Substitutions in a minibinder against a Bacillota NUDIX hydrolase

The target is a NUDIX hydrolase from Bacillota, possibly one domain of the protein: MIQHNHSLIIIKNSAPGIKTKYLTYYDERWDCKLFPNLKTADKDNEAFIISNLSNDLGIPKKEIKCKYISSRVQEKYSVSHNENRVYNHRLYEVEFINIPKIMNENDFSIKSRHYYWMTISEMEKDDNIMKKNMEVVDFVKECEK

The starting design is a 66-residue minibinder: NPDDPADVERELRKMEEIARNNPSLQRRLADLRAEGASLAELRRSREIFTEYAAQGEGSLARLAEQ

Backbone model:
């Protein structure tokens, strides 16, 4: 049985009277806005996440905090391979000590990647996100209860 | 114009059928029931369930390949 280990990253932006927004990015391969994600590292995954985000967003590593939140294991039948496959998603929350000014915009580009601040409600109303990535949206929503 | 309970139940039964072998869809359906989702929301959700199920493992497999 093949096990696929992926880390999902939530980065929150909150203000008084405004619903919490989560950082997403447009992924060209998926043609969809996704939470930041990467393959789970065998060792020191939090440091790996911090390093990856530091490189992607241009934020110094010391300004990035990462903590594990939860995991979900899902088995799904693969029609193309006639077998069940196991997916292990780990959810991490990341916080920045100092948020770069560009990230105060509702959407922005850094290093050729475009990012969007989205509420869970906005994600649920996006048919493309829900058709392609419903289980991740629901996982985050459940963890944030 | 309040939602006809018979129409609501019919949509829920259709979504149960689509979700039969999909734990993610089963969880979402339970939430829709608990929230008392409107008929319009259920009809939209059924279309999304259909598309999601047609993709099967595709979304998870694409994520895993990154």
């Amino acid at each position: 049985m093949i096990q696929h280990n992926h880390s999902l990253i939530i980065i929150k932006n909150s203000a008084p009277g405004i619903k919490t927004k989560y950082l997403t990015y447009y992924d060209e391969r998926w043609d969809c806005k996704l939470f930041p994600n990467l393959k789970t590292a065998d060792k020191d995954n939090e440091a790996f996440i911090i390093s990856n985000l530091s490189n992607d967003l241009g934020i110094p590593k010391k300004e990035i905090k990462c903590k594990y939140i939860s995991s979900r294991v899902q088995e799904k039948y693969s029609v193309s391979h006639n077998e069940n496959r196991v997916y292990n998603h780990r959810l991490y929350e990341v916080e920045f000590i100092n948020i770069p000014k560009i990230m105060n915009e509702n959407d922005f580009s850094i290093k050729s990647r475009h990012y969007y601040w989205m509420t869970i409600s906005e994600m649920e109303k996006d048919d493309n996100i829900m058709k392609k990535n419903m289980e991740v949206v629901d996982f985050v929503k459940e963890c944030e209860k | 114009n309040p939602d006809d309970p018979a129409d609501v139940e019919r949509e829920l039964r259709k979504m149960e059928e689509i979700a039969r072998n999909n734990p993610s869809l089963q969880r979402r359906l339970a939430d829709l029931r608990a929230e008392g989702a409107s008929l319009a929301e259920l009809r939209r959700s059924r279309e999304i369930f259909t598309e999601y199920a047609a993709q099967g493992e595709g979304s998870l497999a694409r994520l895993a390949e990154q």

Binder helices 2 and 3 lie against a helical stretch of the target, where Met134 sits among charged residues such as Glu124, Asp127, Lys131 and Glu135. The following loop and helix 4 reach the target's Trp30 and a strand surface that includes His6, Asn37 and Tyr87. All structures and binding effects here are computed, not measured. Each mutant is compared with the template, meaning the best design so far.

1. Leu60Gln leaves predicted binding essentially unchanged. Leucine in helix 4 rests against the target's Lys76, Tyr87 and Glu135, whereas the more polar glutamine only grazes the surface around Tyr87. The binder also shifts, so more than a side chain changes. The starting design remains the template.

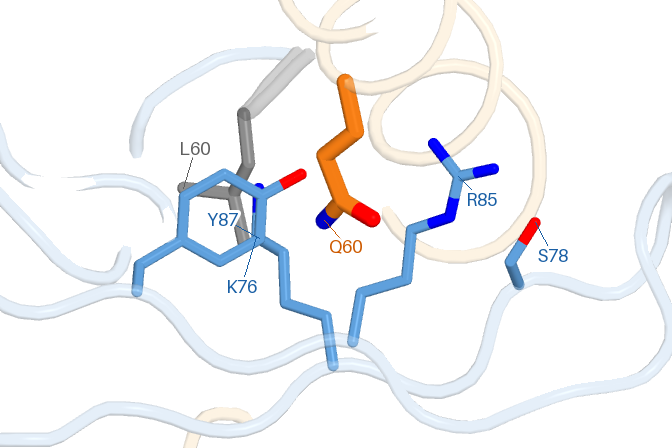
Leu60Gln near target Lys76 and Tyr87, with the old binder overlaid on the new pose (old side chain gray, new orange, target residues blue). These views use one predicted model apiece and draw its polar contacts as dashes; the text counts only contacts that most of the models share.

2. Ile48Tyr/Gln55Asn is predicted to impair binding severely, and no reliable pose emerges. In helix 3, Ile48 fits against the target's Asp127, Met130 and Lys131, while Gln55 hydrogen-bonds to that lysine's backbone. Tyrosine may be too bulky or asparagine too short, but the pair does not tell us which matters.

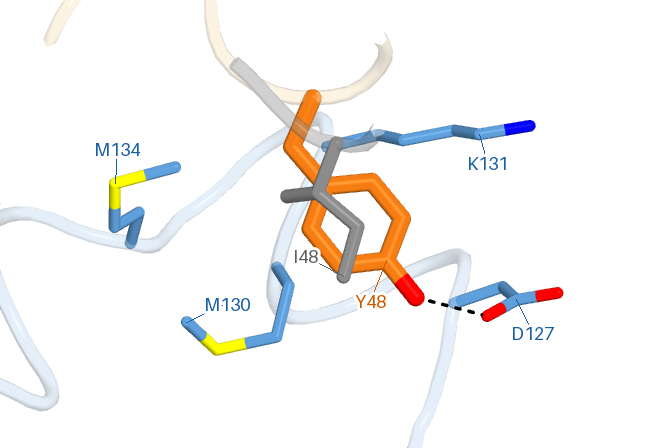
Ile48Tyr beside target Asp127, Met130 and Lys131.

3. Leu63Asn ranks about level with the template and is not kept. This helix 4 residue gives up contact with target Asn37 and a backbone hydrogen bond to target His6. The asparagine bonds to target Trp30 instead, which may compensate.

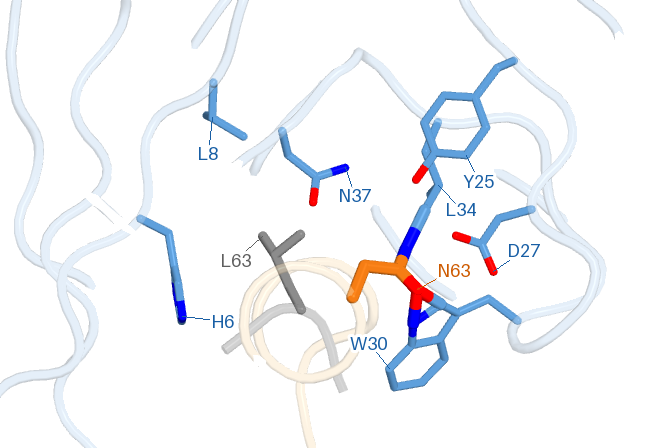
Leu63Asn among target His6, Trp30 and Asn37.

4. Leu25Tyr/Arg62Lys is predicted to improve binding and becomes the template. Both positions keep their target partners, Met134 for residue 25 and Trp30 for residue 62. Elsewhere, binder Asn22 and Ser24 gain hydrogen bonds to target Glu135 and Arg72, while binder Gly56 loses its bond to target Lys76. The benefit may be indirect, and neither substitution can be credited alone.

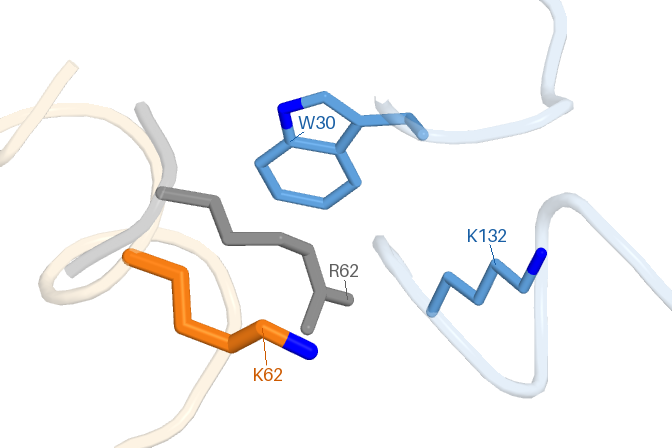
Arg62Lys with target Trp30 and Lys132.

5. Ser59Val is computed to be favorable and is carried forward. In the current template, the serine touches target Trp30 and hydrogen-bonds to target Asn133. Valine instead nestles against the target's Trp30, Leu34 and Lys132, with a backbone-to-backbone hydrogen bond to Lys132. A small nonpolar branch plausibly suits the ring and aliphatic surfaces here. Binder Gln55, Leu60 and Glu65 also gain contacts.

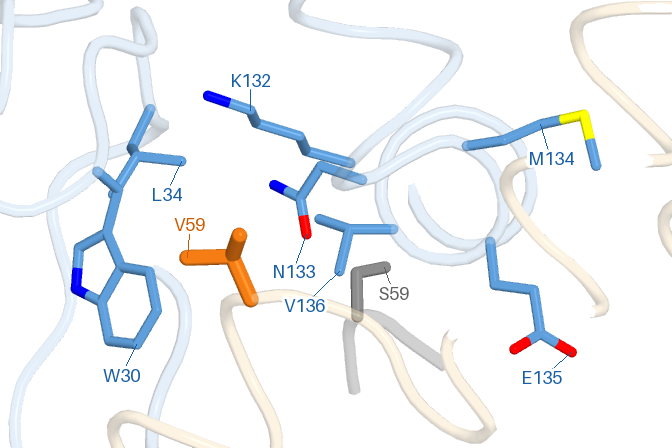
Ser59Val with target Trp30, Leu34, Lys132 and Asn133.

6. With Gly56Asn/Glu65Leu, predicted binding is greatly reduced. Binder Glu65 forms a salt bridge with target Arg85 and hydrogen bonds with target His81 and Tyr87. Leucine can supply neither kind of interaction and finds no stable partner, and the pose moves. Asn56, like the glycine, hardly meets the target, though losing glycine's flexibility could also strain the loop.

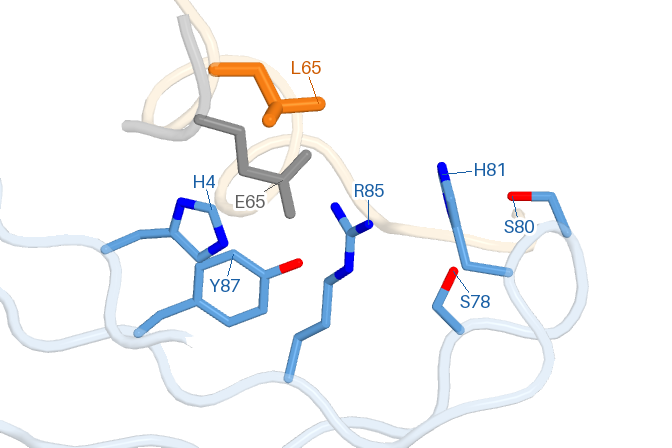
Glu65Leu near target His81, Arg85 and Tyr87.

7. Ser24Thr/Tyr25Met ranks higher and gives the new template. In helix 2, Ser24 hydrogen-bonds to the target's Arg72 and Asp138. Threonine loses those bonds but, with its extra methyl group, lies against the target's Met134, Glu135 and Asp138. Met25 keeps the tyrosine's contact with target Met134. Closer fit may outweigh the lost bonds, although the two substitutions are not tested separately.

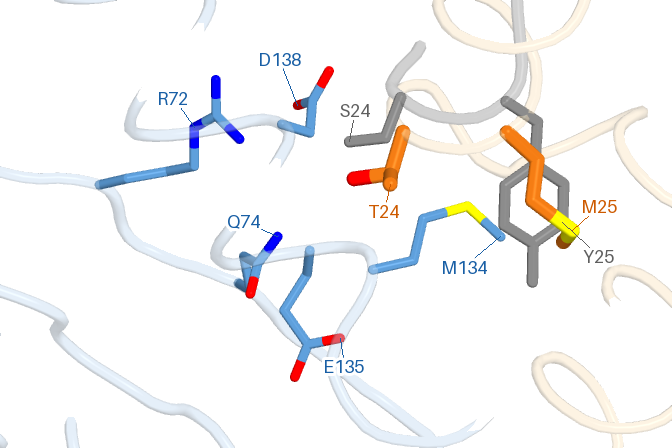
Ser24Thr/Tyr25Met with target Arg72, Met134, Glu135 and Asp138.

8. Asp31Arg/Leu63Ile is computed to be unfavorable. Binder Asp31 pairs with target Lys141, whereas arginine puts a positive charge beside that lysine and pairs with target Asp138. Binder Thr24 and Arg27 lose their hold on Asp138. Ile63 keeps target Trp30 and adds His6, so the disturbed charge network is a plausible cause, though not an isolated one.

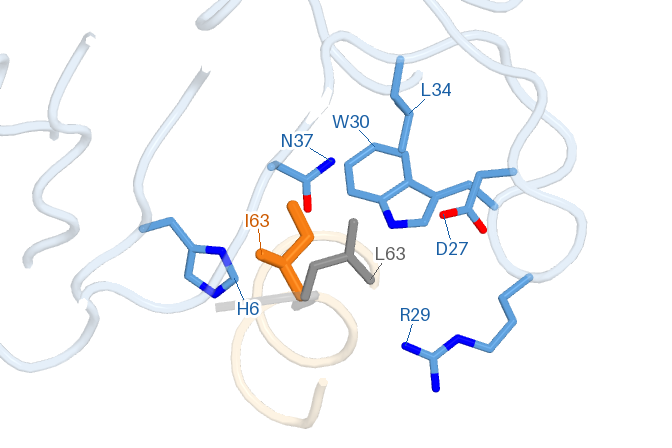
Leu63Ile near target His6 and Trp30.

9. Arg27Phe/Leu63Phe ranks far lower. Phe27 still lies over the target's acidic Asp138 and Glu142 but cannot form arginine's salt bridge to Asp138. Phe63 spreads beyond target Trp30 to neighbors including His6, Leu34 and Asn37, while binder Met25 loses target Met134. Either the lost charge pair or crowding by a ring could be responsible. A broader contact patch need not mean a better design.

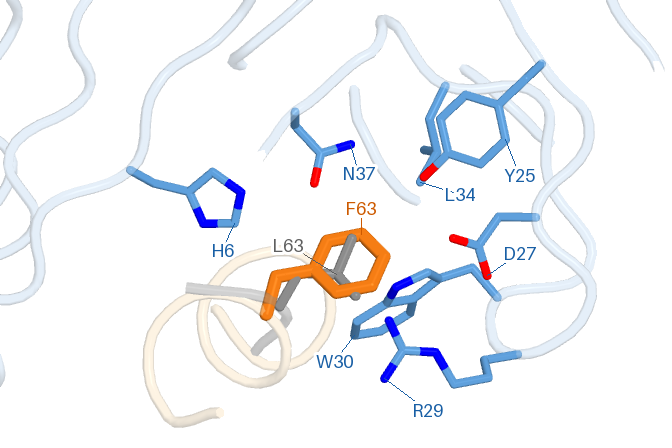
Leu63Phe among target His6, Trp30, Leu34 and Asn37.

10. Arg44Leu/Glu65Phe is predicted to impair binding. Binder Arg44 hydrogen-bonds to the target backbone at Glu124 and Lys125 and forms a salt bridge with Asp127, while leucine merely touches Asp127. Phe65 stays against target His4 and Arg85 but lacks glutamate's salt bridge and hydrogen bond. Both substitutions replace specific polar interactions with simple contact, which probably explains the loss.

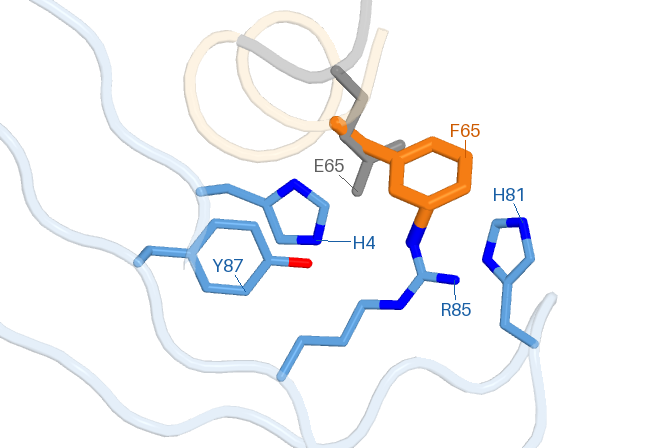
Glu65Phe with target His4, His81, Arg85 and Tyr87.

11. Leu60Glu/Ala61Leu makes little difference to predicted binding, so the template stays. By now Leu60 sits among the target's His6, Leu8, Asn37, His89 and Val136. In the mutant's shifted pose, Glu60 meets target Tyr87 instead, and residue 61 moves from that tyrosine to target Trp30. The contacts do not explain why leaving the leucine's site costs so little.

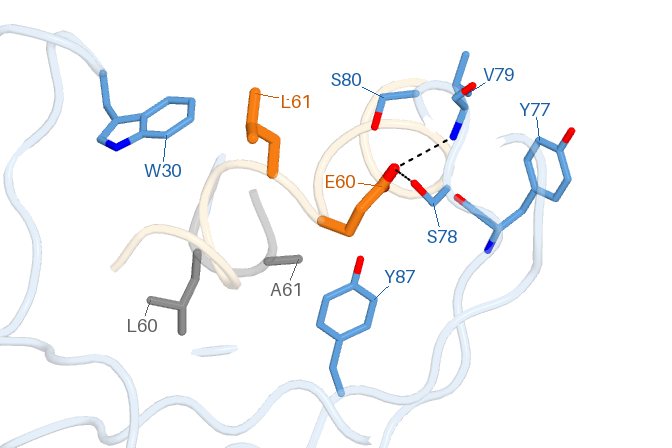
Leu60Glu/Ala61Leu near target Trp30 and Tyr87, with the old binder overlaid on the new pose.

12. Glu51Ser/Val59Met is computed to be roughly neutral and is not adopted. Ser51 still touches target Lys131, without glutamate's salt bridge. Met59 keeps target Trp30 and Lys132 but loses Leu34 and the backbone hydrogen bond. New contacts from binder Gln55, Leu63 and Ala64 may offset these losses.

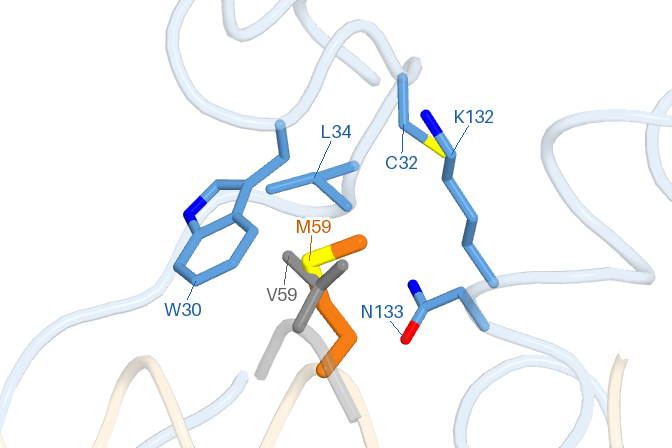
Val59Met beside target Trp30, Leu34 and Lys132.

13. For Arg28Thr/Leu60His, predicted binding is sharply reduced, and the binder cannot be placed with confidence. Threonine cannot reproduce Arg28's salt bridge with target Glu124, and histidine puts a polar ring in place of the leucine by target Leu8 and Val136. Since position 60 tolerates glutamine and glutamate in other mutants, suspicion falls on losing Arg28, but a poor histidine fit remains possible.

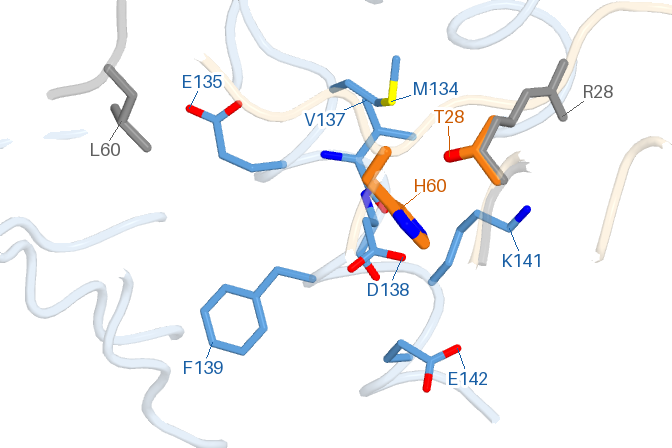
Arg28Thr/Leu60His overlaid on the template's pose, with target Met134, Asp138 and Lys141.

14. Arg28Asn/Tyr52His is computed to be strongly unfavorable, again without a dependable pose. Besides removing the arginine that pairs with target Glu124, it shortens binder Tyr52, which lies across the target's Lys131, Met134 and Glu135 and hydrogen-bonds to Glu135. This strengthens the case for Arg28, though Tyr52 could matter as much.

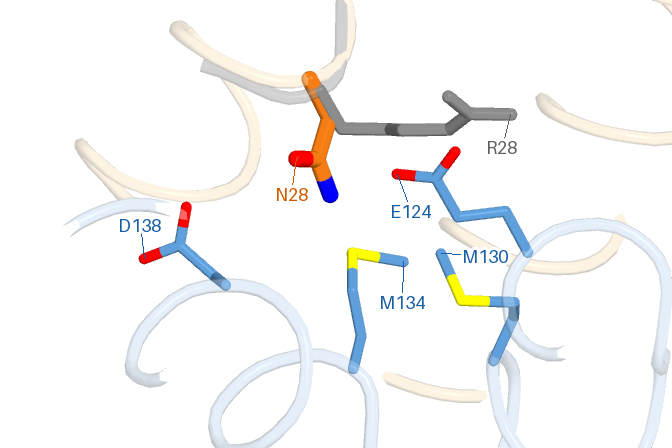
Arg28Asn overlaid on the template's pose, near target Glu124, Met134 and Asp138.

15. With Leu63Met, predicted binding is about the same and the template is retained. The flexible methionine contacts target Leu34 and Asn37 in place of Trp30, apparently an even exchange.

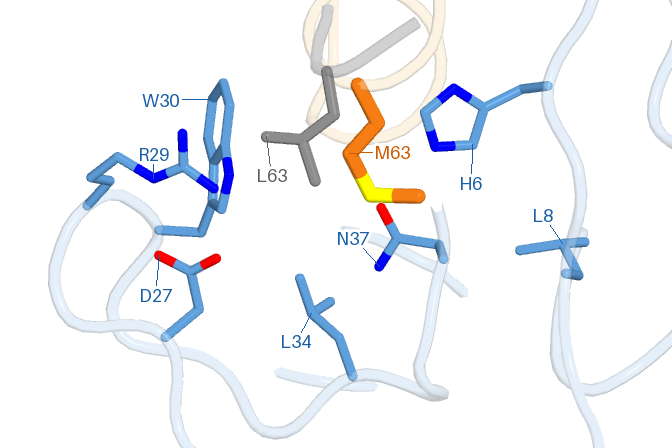
Leu63Met with target Trp30, Leu34 and Asn37.

16. Thr24Val/Glu57Asp ranks alongside the template without replacing it. Valine keeps threonine's contacts with the target's Met134, Glu135 and Asp138, suggesting that shape matters more here than the hydroxyl. In the loop, the shorter Asp57 loses the hydrogen bond to target Ser78 at little apparent cost.

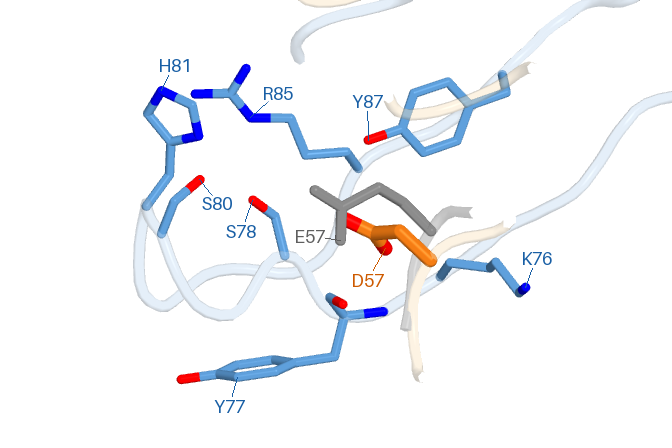
Glu57Asp near target Lys76, Ser78 and Tyr87.

17. Gln55Arg/Val59Ser has no clear effect on predicted binding and is not kept. Arg55 stays against target Lys132, but loses glutamine's bond to its backbone and brings like charges together. Ser59 retains only target Trp30. Given valine's earlier advantage over serine, a loss would be expected, and the contacts do not account for its absence.

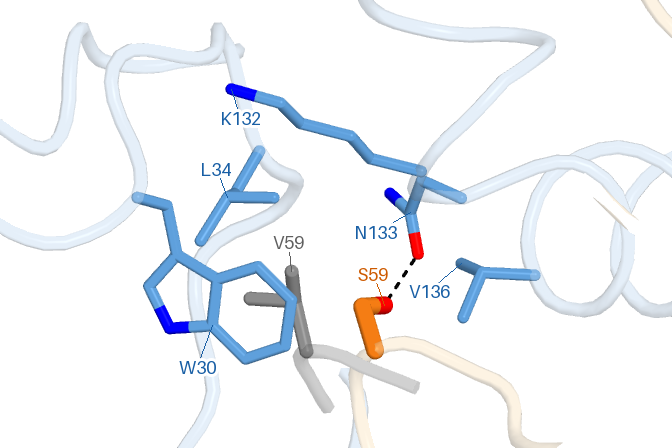
Val59Ser beside target Trp30, Leu34 and Lys132.

18. Glu57Gln/Ala64Asp leaves predicted binding about unchanged, and the template stands. Gln57 loses the bond to target Ser78. Asp64 adds a hydrogen bond to target His6, which alanine only touches, and reaches target His4. Meanwhile binder Glu65 loses that His4 contact and its salt bridge with target Arg85, so gains and losses may cancel.

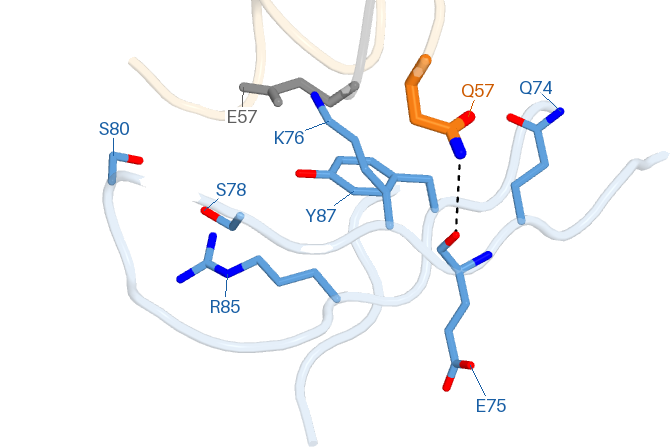
Glu57Gln near target Lys76 and Ser78.

The best design is mutant 7, which carries Ser24Thr/Leu25Met/Ser59Val/Arg62Lys relative to the start. Its predicted binding is greatly improved, and its interface is modelled with confidence.

Final sequence: NPDDPADVERELRKMEEIARNNPTMQRRLADLRAEGASLAELRRSREIFTEYAAQGEGVLAKLAEQ

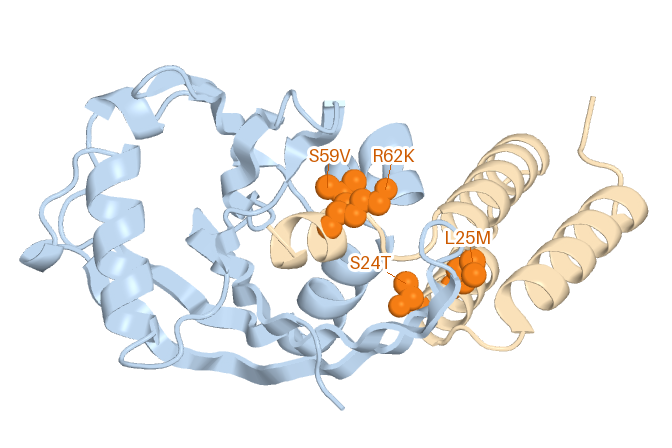
The final complex, with the target pale blue, the binder pale orange and side chains that differ from the start as orange spheres.

For this target, the predictions favor close, largely nonpolar contact around its Met134, supplied by binder Thr24, Met25, Phe49 and Tyr52, with Ile48 alongside. A small branched side chain, threonine or valine, suits position 24. At the target's Trp30 and Leu34, valine at binder position 59 is the only substitution shown to be favorable on its own, although methionine and serine are tolerated in paired mutants.

Around these patches, the predictions favor complementary charges: binder Arg27 with target Asp138, Arg28 with Glu124, Asp31 with Lys141, Arg44 with Asp127, and Glu65 with Arg85. Mutants that remove or reverse these binder charges all rank lower, though each carries a second substitution. Such changes are best avoided, as are the combinations that enlarge Ile48 or shorten Tyr52. Binder positions 51, 57, 60, 63 and 64 look more forgiving, but the mutants with a ring at 60 or 63 are predicted to bind much more weakly.